The target was a bacterial VOC domain-containing protein.

Target sequence: MLDYADATDFRRQHYAFLVSESEFDAALSRIKTAGIAFYADFNRAGRGQINHLYGGRGLYFDDPDGHLLEIITRPYGPTPERWTETPS

Starting nanobody, numbered sequentially along the chain: QVQLQESGGGLVAAGGSLRLSCAASGNISSFKIVGWYRQAPGKERELVASILLGILFRYADSVKGRFTISRDNAKNTVYLAMASLKPEDTAVYYCAAARRVYSLDRYDDEDNFDYWGQGTQVTVSS

Folding the sequences together gives this model.
Amino acid sequence: MLDYADATDFRRQHYAFLVSESEFDAALSRIKTAGIAFYADFNRAGRGQINHLYGGRGLYFDDPDGHLLEIITRPYGPTPERWTETPS
Amino acid sequence: QVQLQESGGGLVAAGGSLRLSCAASGNISSFKIVGWYRQAPGKERELVASILLGILFRYADSVKGRFTISRDNAKNTVYLAMASLKPEDTAVYYCAAARRVYSLDRYDDEDNFDYWGQGTQVTVSS
């Protein structure tokens, strides 16, 4: 549930899905074929790029409701909502 | 109210092919997860295949390489293409959909689907 009364900006939920390397390859191929925009970091920088954080691969894309989704191939520990990610 | 209606079931010889369809009364592009389950006599209902947002595809090990799930948003329909059918595939097949992700690692578990069809019988003769 979003809380519009406490902020001037709309906030989206962020979800990360842990996938195998082969599932990542298949998902990335589908994203590209469908023309879906994807990004290297949480702030939607690095359009059309993946990242290599935590020794794996990762990418971000938006679901139809505007929530930021992420697929990653290696787990990472709990992070603050505002962690910084390096695009590759 | 969203309704899901399966079709395309029937009797087919072993080694044959069949294509199941699941027509939705609502816009399927609003569903984050669509899937197919099946229940053979005397067995628990099991996941056959699922799609998360058209991006993540899952299949039961027993059907990998033989079955293909797909969705056609323009036709508001989910499909299950079944090839190389075996008598062990005999079951009632159910279409299911969810508007929300209730679990990140088990998002396609049976309890995480909001809508279910009534099922269509597939019988594979030996």
């Amino acid at each position: 549930m979003l809380d519009y009364a406490d902020a001037t900006d709309f906030r989206r939920q962020h979800y990360a899905f842990l996938v195998s390397e082969s599932e990542f390859d298949a998902a990335l191929s589908r994203i590209k074929t469908a023309g879906i925009a994807f990004y290297a970091d949480f702030n939607r920088a690095g359009r059309g790029q993946i990242n290599h954080l935590y020794g794996g691969r990762g990418l971000y894309f938006d679901d139809p409701d505007g929530h930021l989704l992420e697929i990653i191939t290696r787990p990472y520990g709990p992070t603050p909502e505002r962690w910084t990610e390096t695009p590759s | 109210q969203v309704q899901l209606q399966e079709s395309g079931g029937g009797l087919v010889a072993a080694g044959g092919s069949l294509r199941l369809s699941c027509a939705a009364s609502g816009n399927i592009s609003s569903f984050k997860i669509v899937g197919w389950y099946r229940q053979a006599p005397g067995k628990e209902r099991e996941l056959v295949a699922s799609i998360l947002l058209g991006i993540l595809f899952r299949y039961a090990d027993s059907v990998k390489g033989r079955f293909t799930i797909s969705r056609d948003n323009a036709k508001n329909t989910v499909y299950l293409a079944m090839a190389s059918l075996k008598p062990e595939d005999t079951a009632v097949y159910y279409c299911a959909a969810a508007r929300r992700v209730y679990s990140l690692d088990r998002y396609d578990d049976e309890d995480n689907f909001d809508y279910w069809g009534q099922g269509t019988q597939v019988t594979v003769s030996s």

The structures here were computed, and every statement about binding is a prediction drawn from a modeled interface, with nothing measured.

The first design made two mutations in the nanobody's CDR2, L53→A/I55→Y. L53 had rested against target D63 and P64. I55 had sat among target A27, I31 and F61, with a backbone hydrogen bond to target R30. Predicted binding was reduced, so the starting sequence remained the baseline. No reliable pose emerged to show new contacts. Alanine removes most of leucine's nonpolar surface, and tyrosine needs more room than isoleucine, so either mutation could have been responsible.

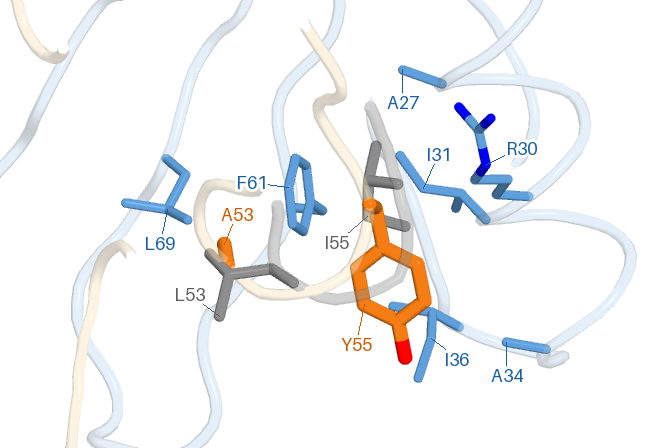
L53→A/I55→Y near target A27, R30, I31 and F61, with old side chains in gray, new ones in orange and target residues in blue. Here and below, any dashes link polar atoms that lie close in one sampled model; a bond that most other predictions lack is treated as absent in the text.

Y107→F/D109→Y changed CDR3, where Y107 had packed against target F17 and D109 had no consistent partner. Predicted binding improved, and this became the baseline. F107 kept the F17 contact, while Y109 found no lasting one. The nanobody settled into a different pose, in which its R58 formed a salt bridge with target E23 and a hydrogen bond to the target L18 backbone. The backbone of its V101 also bonded to target Y15, though its L104 left F17. The benefit probably came through this repositioning, and neither mutation can be credited alone.

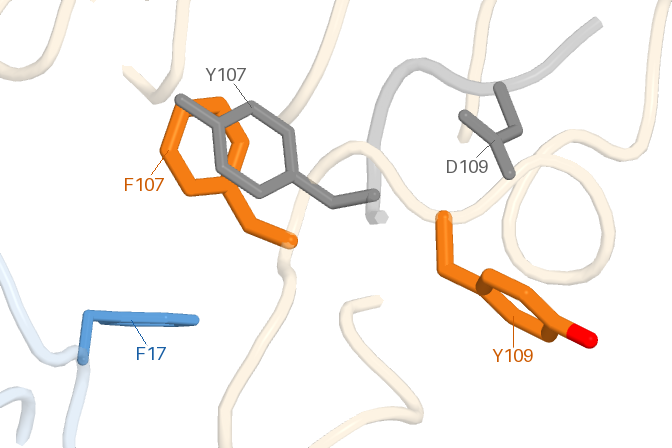
Y107→F/D109→Y, shown with target F17.

G54→K put a long, positive side chain on a CDR2 glycine that only grazed target R30. Predicted binding was unchanged, and the mutation was not kept. The lysine also just brushed R30, although binder R58 added packing against target E23. The position seemed to have room for a side chain but no useful partner for lysine.

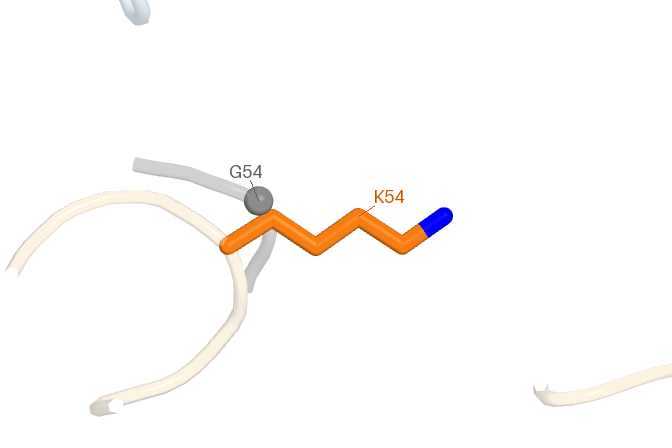
G54→K, with no target residue near enough to be drawn.

Next, I55→Y was tested alone. In this baseline the isoleucine contacted target A27, I31, I36 and F61 and kept its backbone bond to target R30. Predicted binding was much weaker, and isoleucine stayed. The model could not place the nanobody with confidence. Most likely, this nonpolar pocket suited a compact, branched side chain and could not comfortably take a large ring with a polar tip.

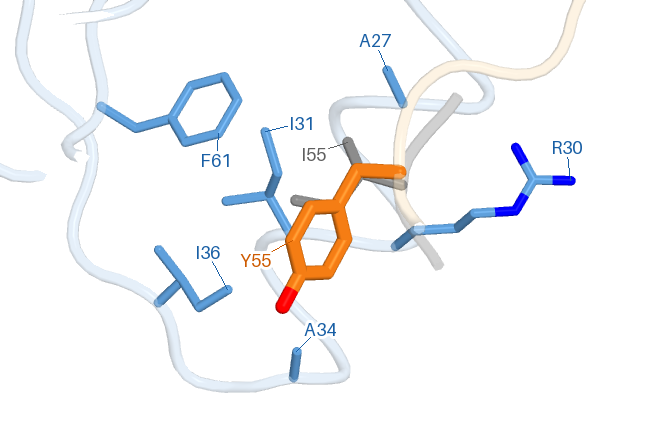
I55→Y among target A27, R30, I31, A34, I36 and F61.

S103→T/D105→N made two conservative changes in CDR3. S103 had lightly touched target Y15 and F17, and D105 had done the same with target A16 and F17. Predicted binding stayed about the same, as did the baseline. T103 skimmed only Y15, while N105 skimmed A16, F17 and L18 on the target. With contacts this marginal, an added methyl group and a lost charge apparently mattered little.

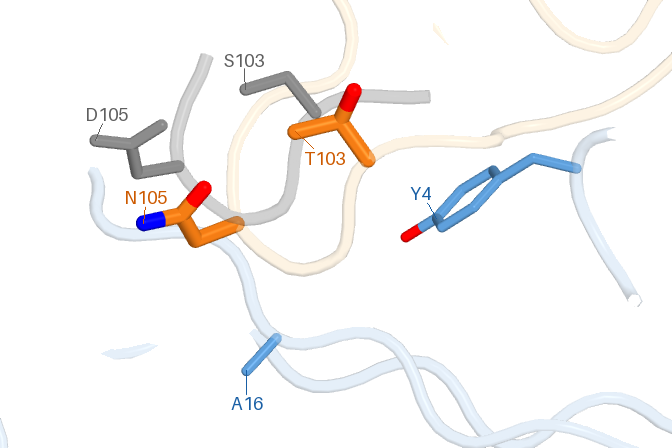
S103→T/D105→N beside target Y4 and A16.

L56→T/F107→Y altered two binder residues that lay against target F17, with L56 also reaching target I71. Predicted binding fell sharply, and both mutations were discarded. There was no trustworthy pose to inspect. Tyrosine at 107 had been compatible with a pose in the starting nanobody, which cast more suspicion on the shorter, more polar threonine at 56, but this design did not separate the two.

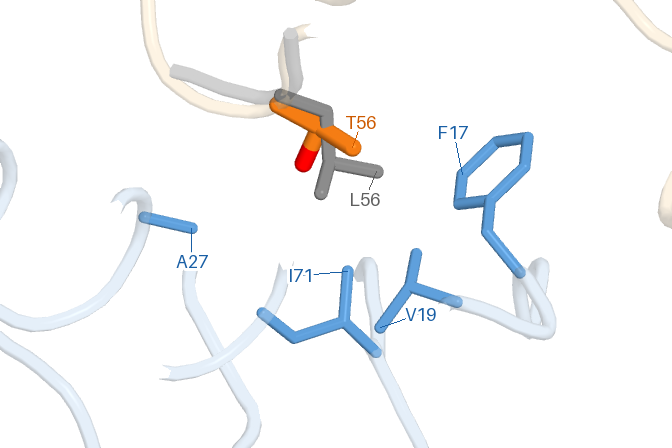
The L56→T mutation from this pair, with target F17, V19, A27 and I71.

G54→N returned to the glycine at the fringe of target R30. This time predicted binding was stronger, and the asparagine was carried forward. It still hardly touched R30, so the contacts did not explain the gain. Asparagine tolerates some turn conformations usually taken by glycine and might have steadied CDR2 in a way lysine did not, but that is speculation.

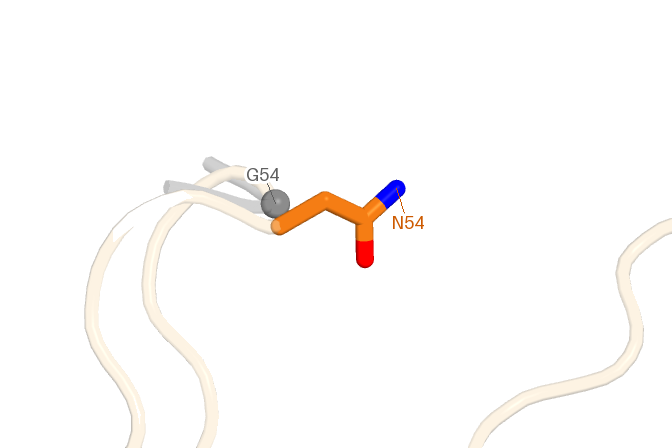
G54→N, which has no target residue close enough to show.

D105→G/R106→G removed two charged side chains from CDR3. D105 had made glancing contact with target A16 and F17, and R106 with F17 alone. The result was improved predicted binding and a new baseline. G105 had no persistent contact, and G106 stayed at the edge of F17. Elsewhere in the loop, V101 began packing against target F17 while L104 came off target Y15. The glycines may have freed the loop to bring V101 closer, though their individual contributions were unknown.

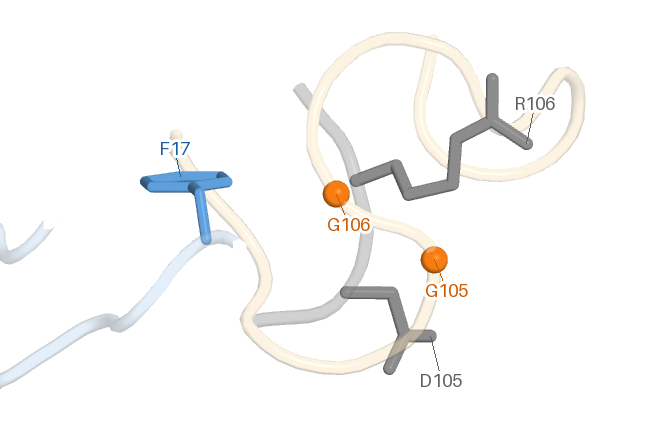
D105→G/R106→G next to target F17.

L56→D swapped the leucine lying on target F17 and I71 for an aspartate. Predicted binding was greatly reduced, and the leucine was retained. No dependable complex was modeled. Covering a carboxylate with nonpolar residues costs it its surrounding water and offers little in return, which probably compounded the loss of leucine's packing.

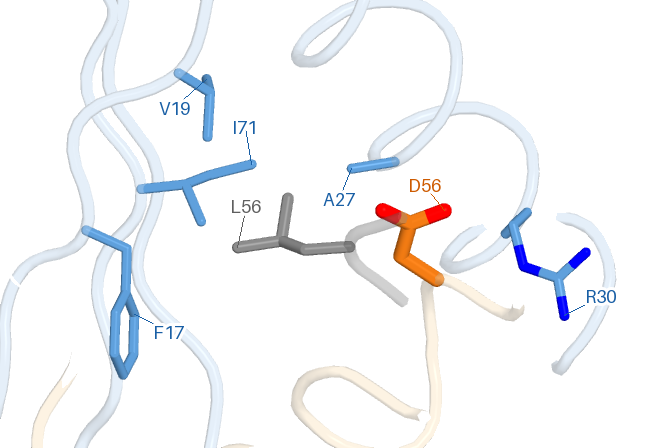
L56→D among target F17, V19, A27, R30 and I71.

R58→L replaced the CDR2 arginine that paired with target E23 and hydrogen-bonded to the target L18 backbone. The design had far weaker predicted binding and was dropped. Leucine could make neither interaction and merely brushed target V19. The pose moved, and binder K32 lost its salt bridge to target D63 as well. The arginine therefore seemed to help hold the whole nanobody in register.

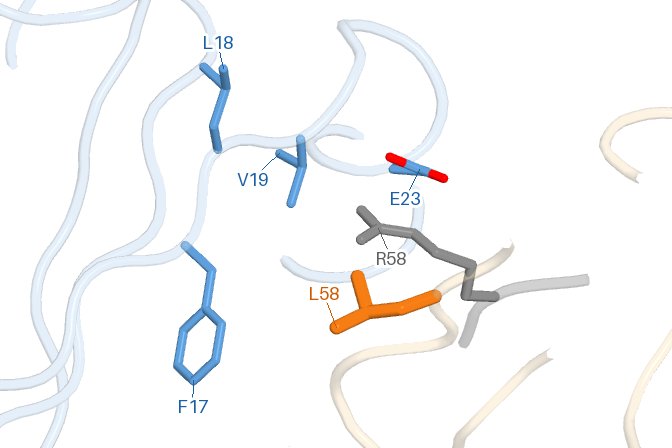
R58→L near target F17, L18, V19 and E23.

I55→L changed the branching of a side chain that now packed against target A27, R30, I31, I36 and F61. Predicted binding was weaker, so the baseline kept isoleucine. Leucine preserved the backbone bond to R30 and the other packing but missed A27, and neighboring binder L56 lost its contact with target F17. Since the two residues are isomers, the pocket appeared to select for shape as well as hydrophobicity.

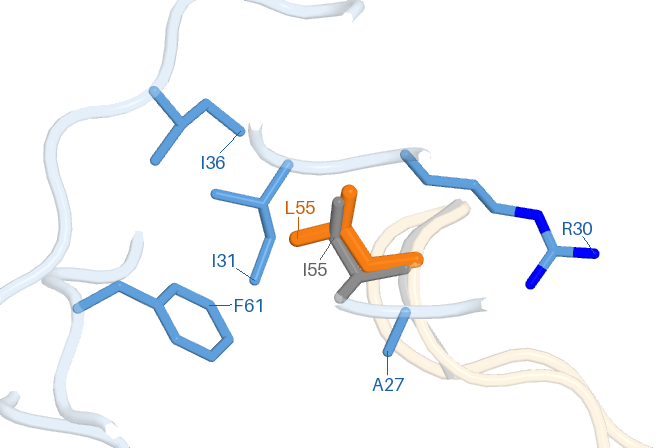
I55→L surrounded by target A27, R30, I31, I36 and F61.

V101→A shortened a CDR3 residue that packed against target Y15 and F17 and made a backbone hydrogen bond to Y15. Predicted binding held level, and valine remained. Alanine kept no stable contact, but binder Y102 moved onto Y15. That compensation may have hidden the loss, or valine may have contributed only modestly in the first place.

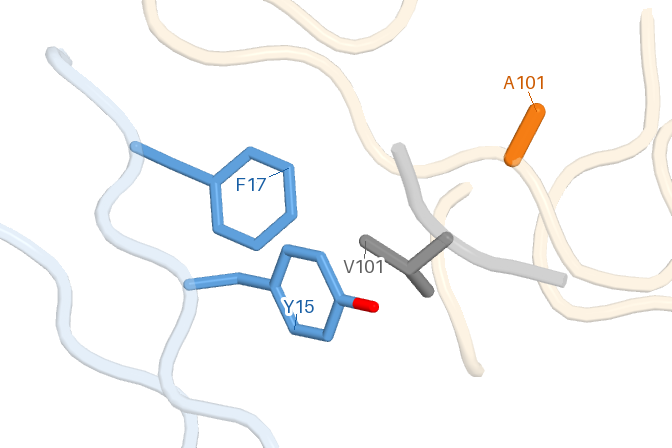
V101→A beside target Y15 and F17.

I55→Y was tried again on the current baseline, where isoleucine still filled the pocket of target A27, R30, I31, I36 and F61. Once more, predicted binding dropped a long way and the mutation was rejected. This time there was a pose to examine. Tyrosine kept the backbone bond and much of the packing, exchanging target A27 for A34, but the nanobody shifted and its L56 came away from target I71. The ring seemed to fit only by displacing the surrounding interface.

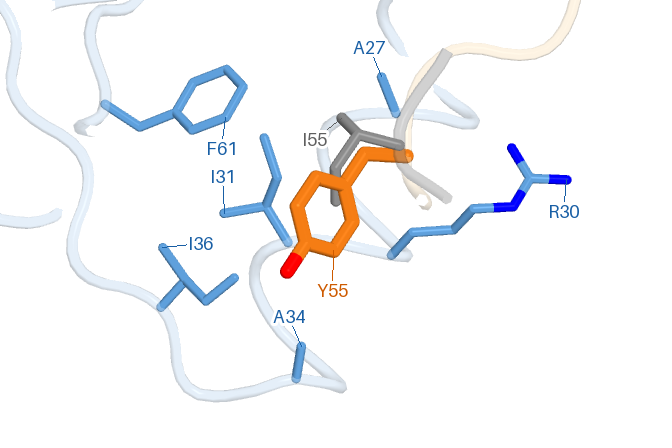
I55→Y in the later baseline, with target A27, R30, I31, A34, I36 and F61.

L104→D changed a CDR3 leucine that by now had no regular contact with the target. Predicted binding improved, making this the baseline. The aspartate hydrogen-bonded to the backbone of target A16, and binder G105 made a backbone-to-backbone bond with the same residue. The substitution that had been so costly at 56 likely helped here because it gave up no packing and had a polar partner within reach.

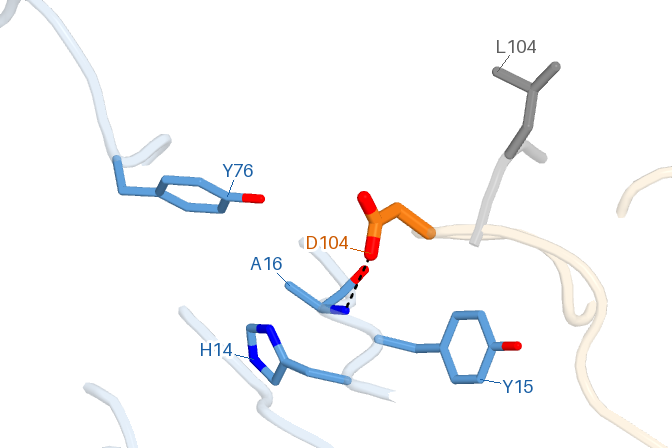
L104→D near target H14, Y15, A16 and Y76, with the previous binder overlaid on the new pose.

V101→F enlarged the valine that lay on target Y15 and F17 and bonded to Y15 through its backbone. Predicted binding was stronger, and phenylalanine joined the baseline. The ring packed against both aromatics and extended to target D63, H67 and L69. Binder L56 gained target V19, binder R58 gained target P87, and framework K64 bonded to the target S88 backbone. In exchange, the backbone bond to Y15 and the bonds to target A16 disappeared, and binder I55 left target I36. Valine had probably underfilled this site, which would also help explain why alanine cost so little.

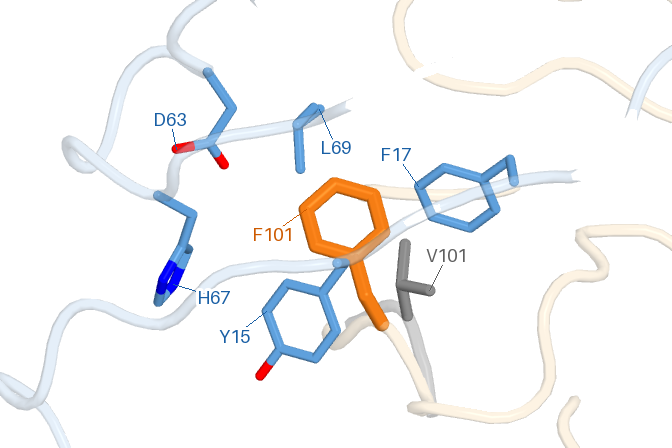
V101→F with target Y15, F17, D63, H67 and L69, the previous binder superimposed on the new pose.

L56→T was then made alone, at a leucine contacting target F17, V19 and I71. A large reduction in predicted binding followed, and the baseline stood. Threonine lost F17 and only grazed target V19, A27 and I71. Binder L53 also separated from target P64, and binder I55 stopped packing against target R30. Together with the aspartate result, this suggested that position 56 needed leucine's nonpolar reach, and that threonine could have accounted for the earlier loss with L56→T/F107→Y.

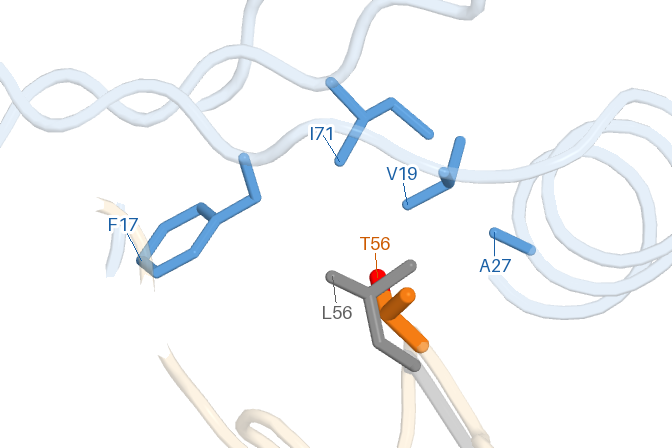
L56→T alone, among target F17, V19, A27 and I71.

The best design overall carried G54→N/V101→F/L104→D/D105→G/R106→G/Y107→F/D109→Y. It had a confidently modeled interface and much stronger predicted binding than the starting nanobody.

Its sequence: QVQLQESGGGLVAAGGSLRLSCAASGNISSFKIVGWYRQAPGKERELVASILLNILFRYADSVKGRFTISRDNAKNTVYLAMASLKPEDTAVYYCAAARRFYSDGGFDYEDNFDYWGQGTQVTVSS

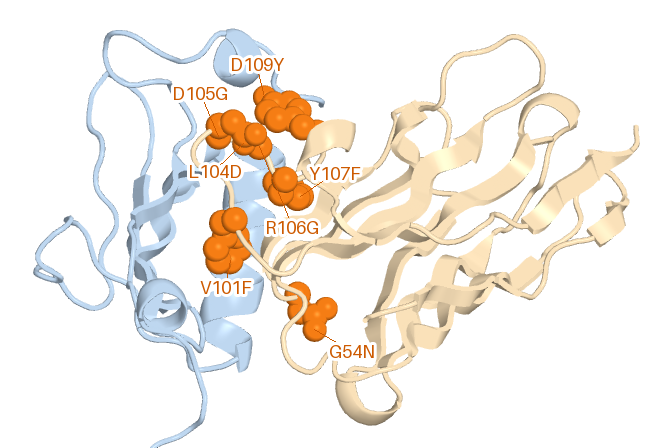
The whole final complex, with the target in pale blue, the binder in pale orange and side chains that differ from the start as orange spheres.

For this target, the predictions favored a closely fitted nonpolar core. That meant isoleucine at binder position 55 against target A27, R30, I31 and F61, leucine at 56 against target F17, V19 and I71, and phenylalanine at 101 spanning target Y15, F17, D63, H67 and L69. Binder L52, L53 and F57 added packing on target F17, D63/P64 and R30 respectively, though none was tested alone.

Around that core, the models favored complementary polar groups, above all arginine at 58 for target E23 and the L18 backbone. Binder K32, which was never mutated, paired with target D63 and D65. In the final model, binder D104 and D111 formed salt bridges with target R82, binder Y109 also engaged R82, and binder G105 bonded to the target L18 backbone. These CDR3 contacts varied between models and were less certain. Asparagine at 54 and the glycine pair at 105 and 106 were also preferred, perhaps for their effect on loop shape. The changes to avoid, by these predictions, were extra bulk or different branching at 55, a short polar or charged side chain at 56, and loss of the arginine at 58.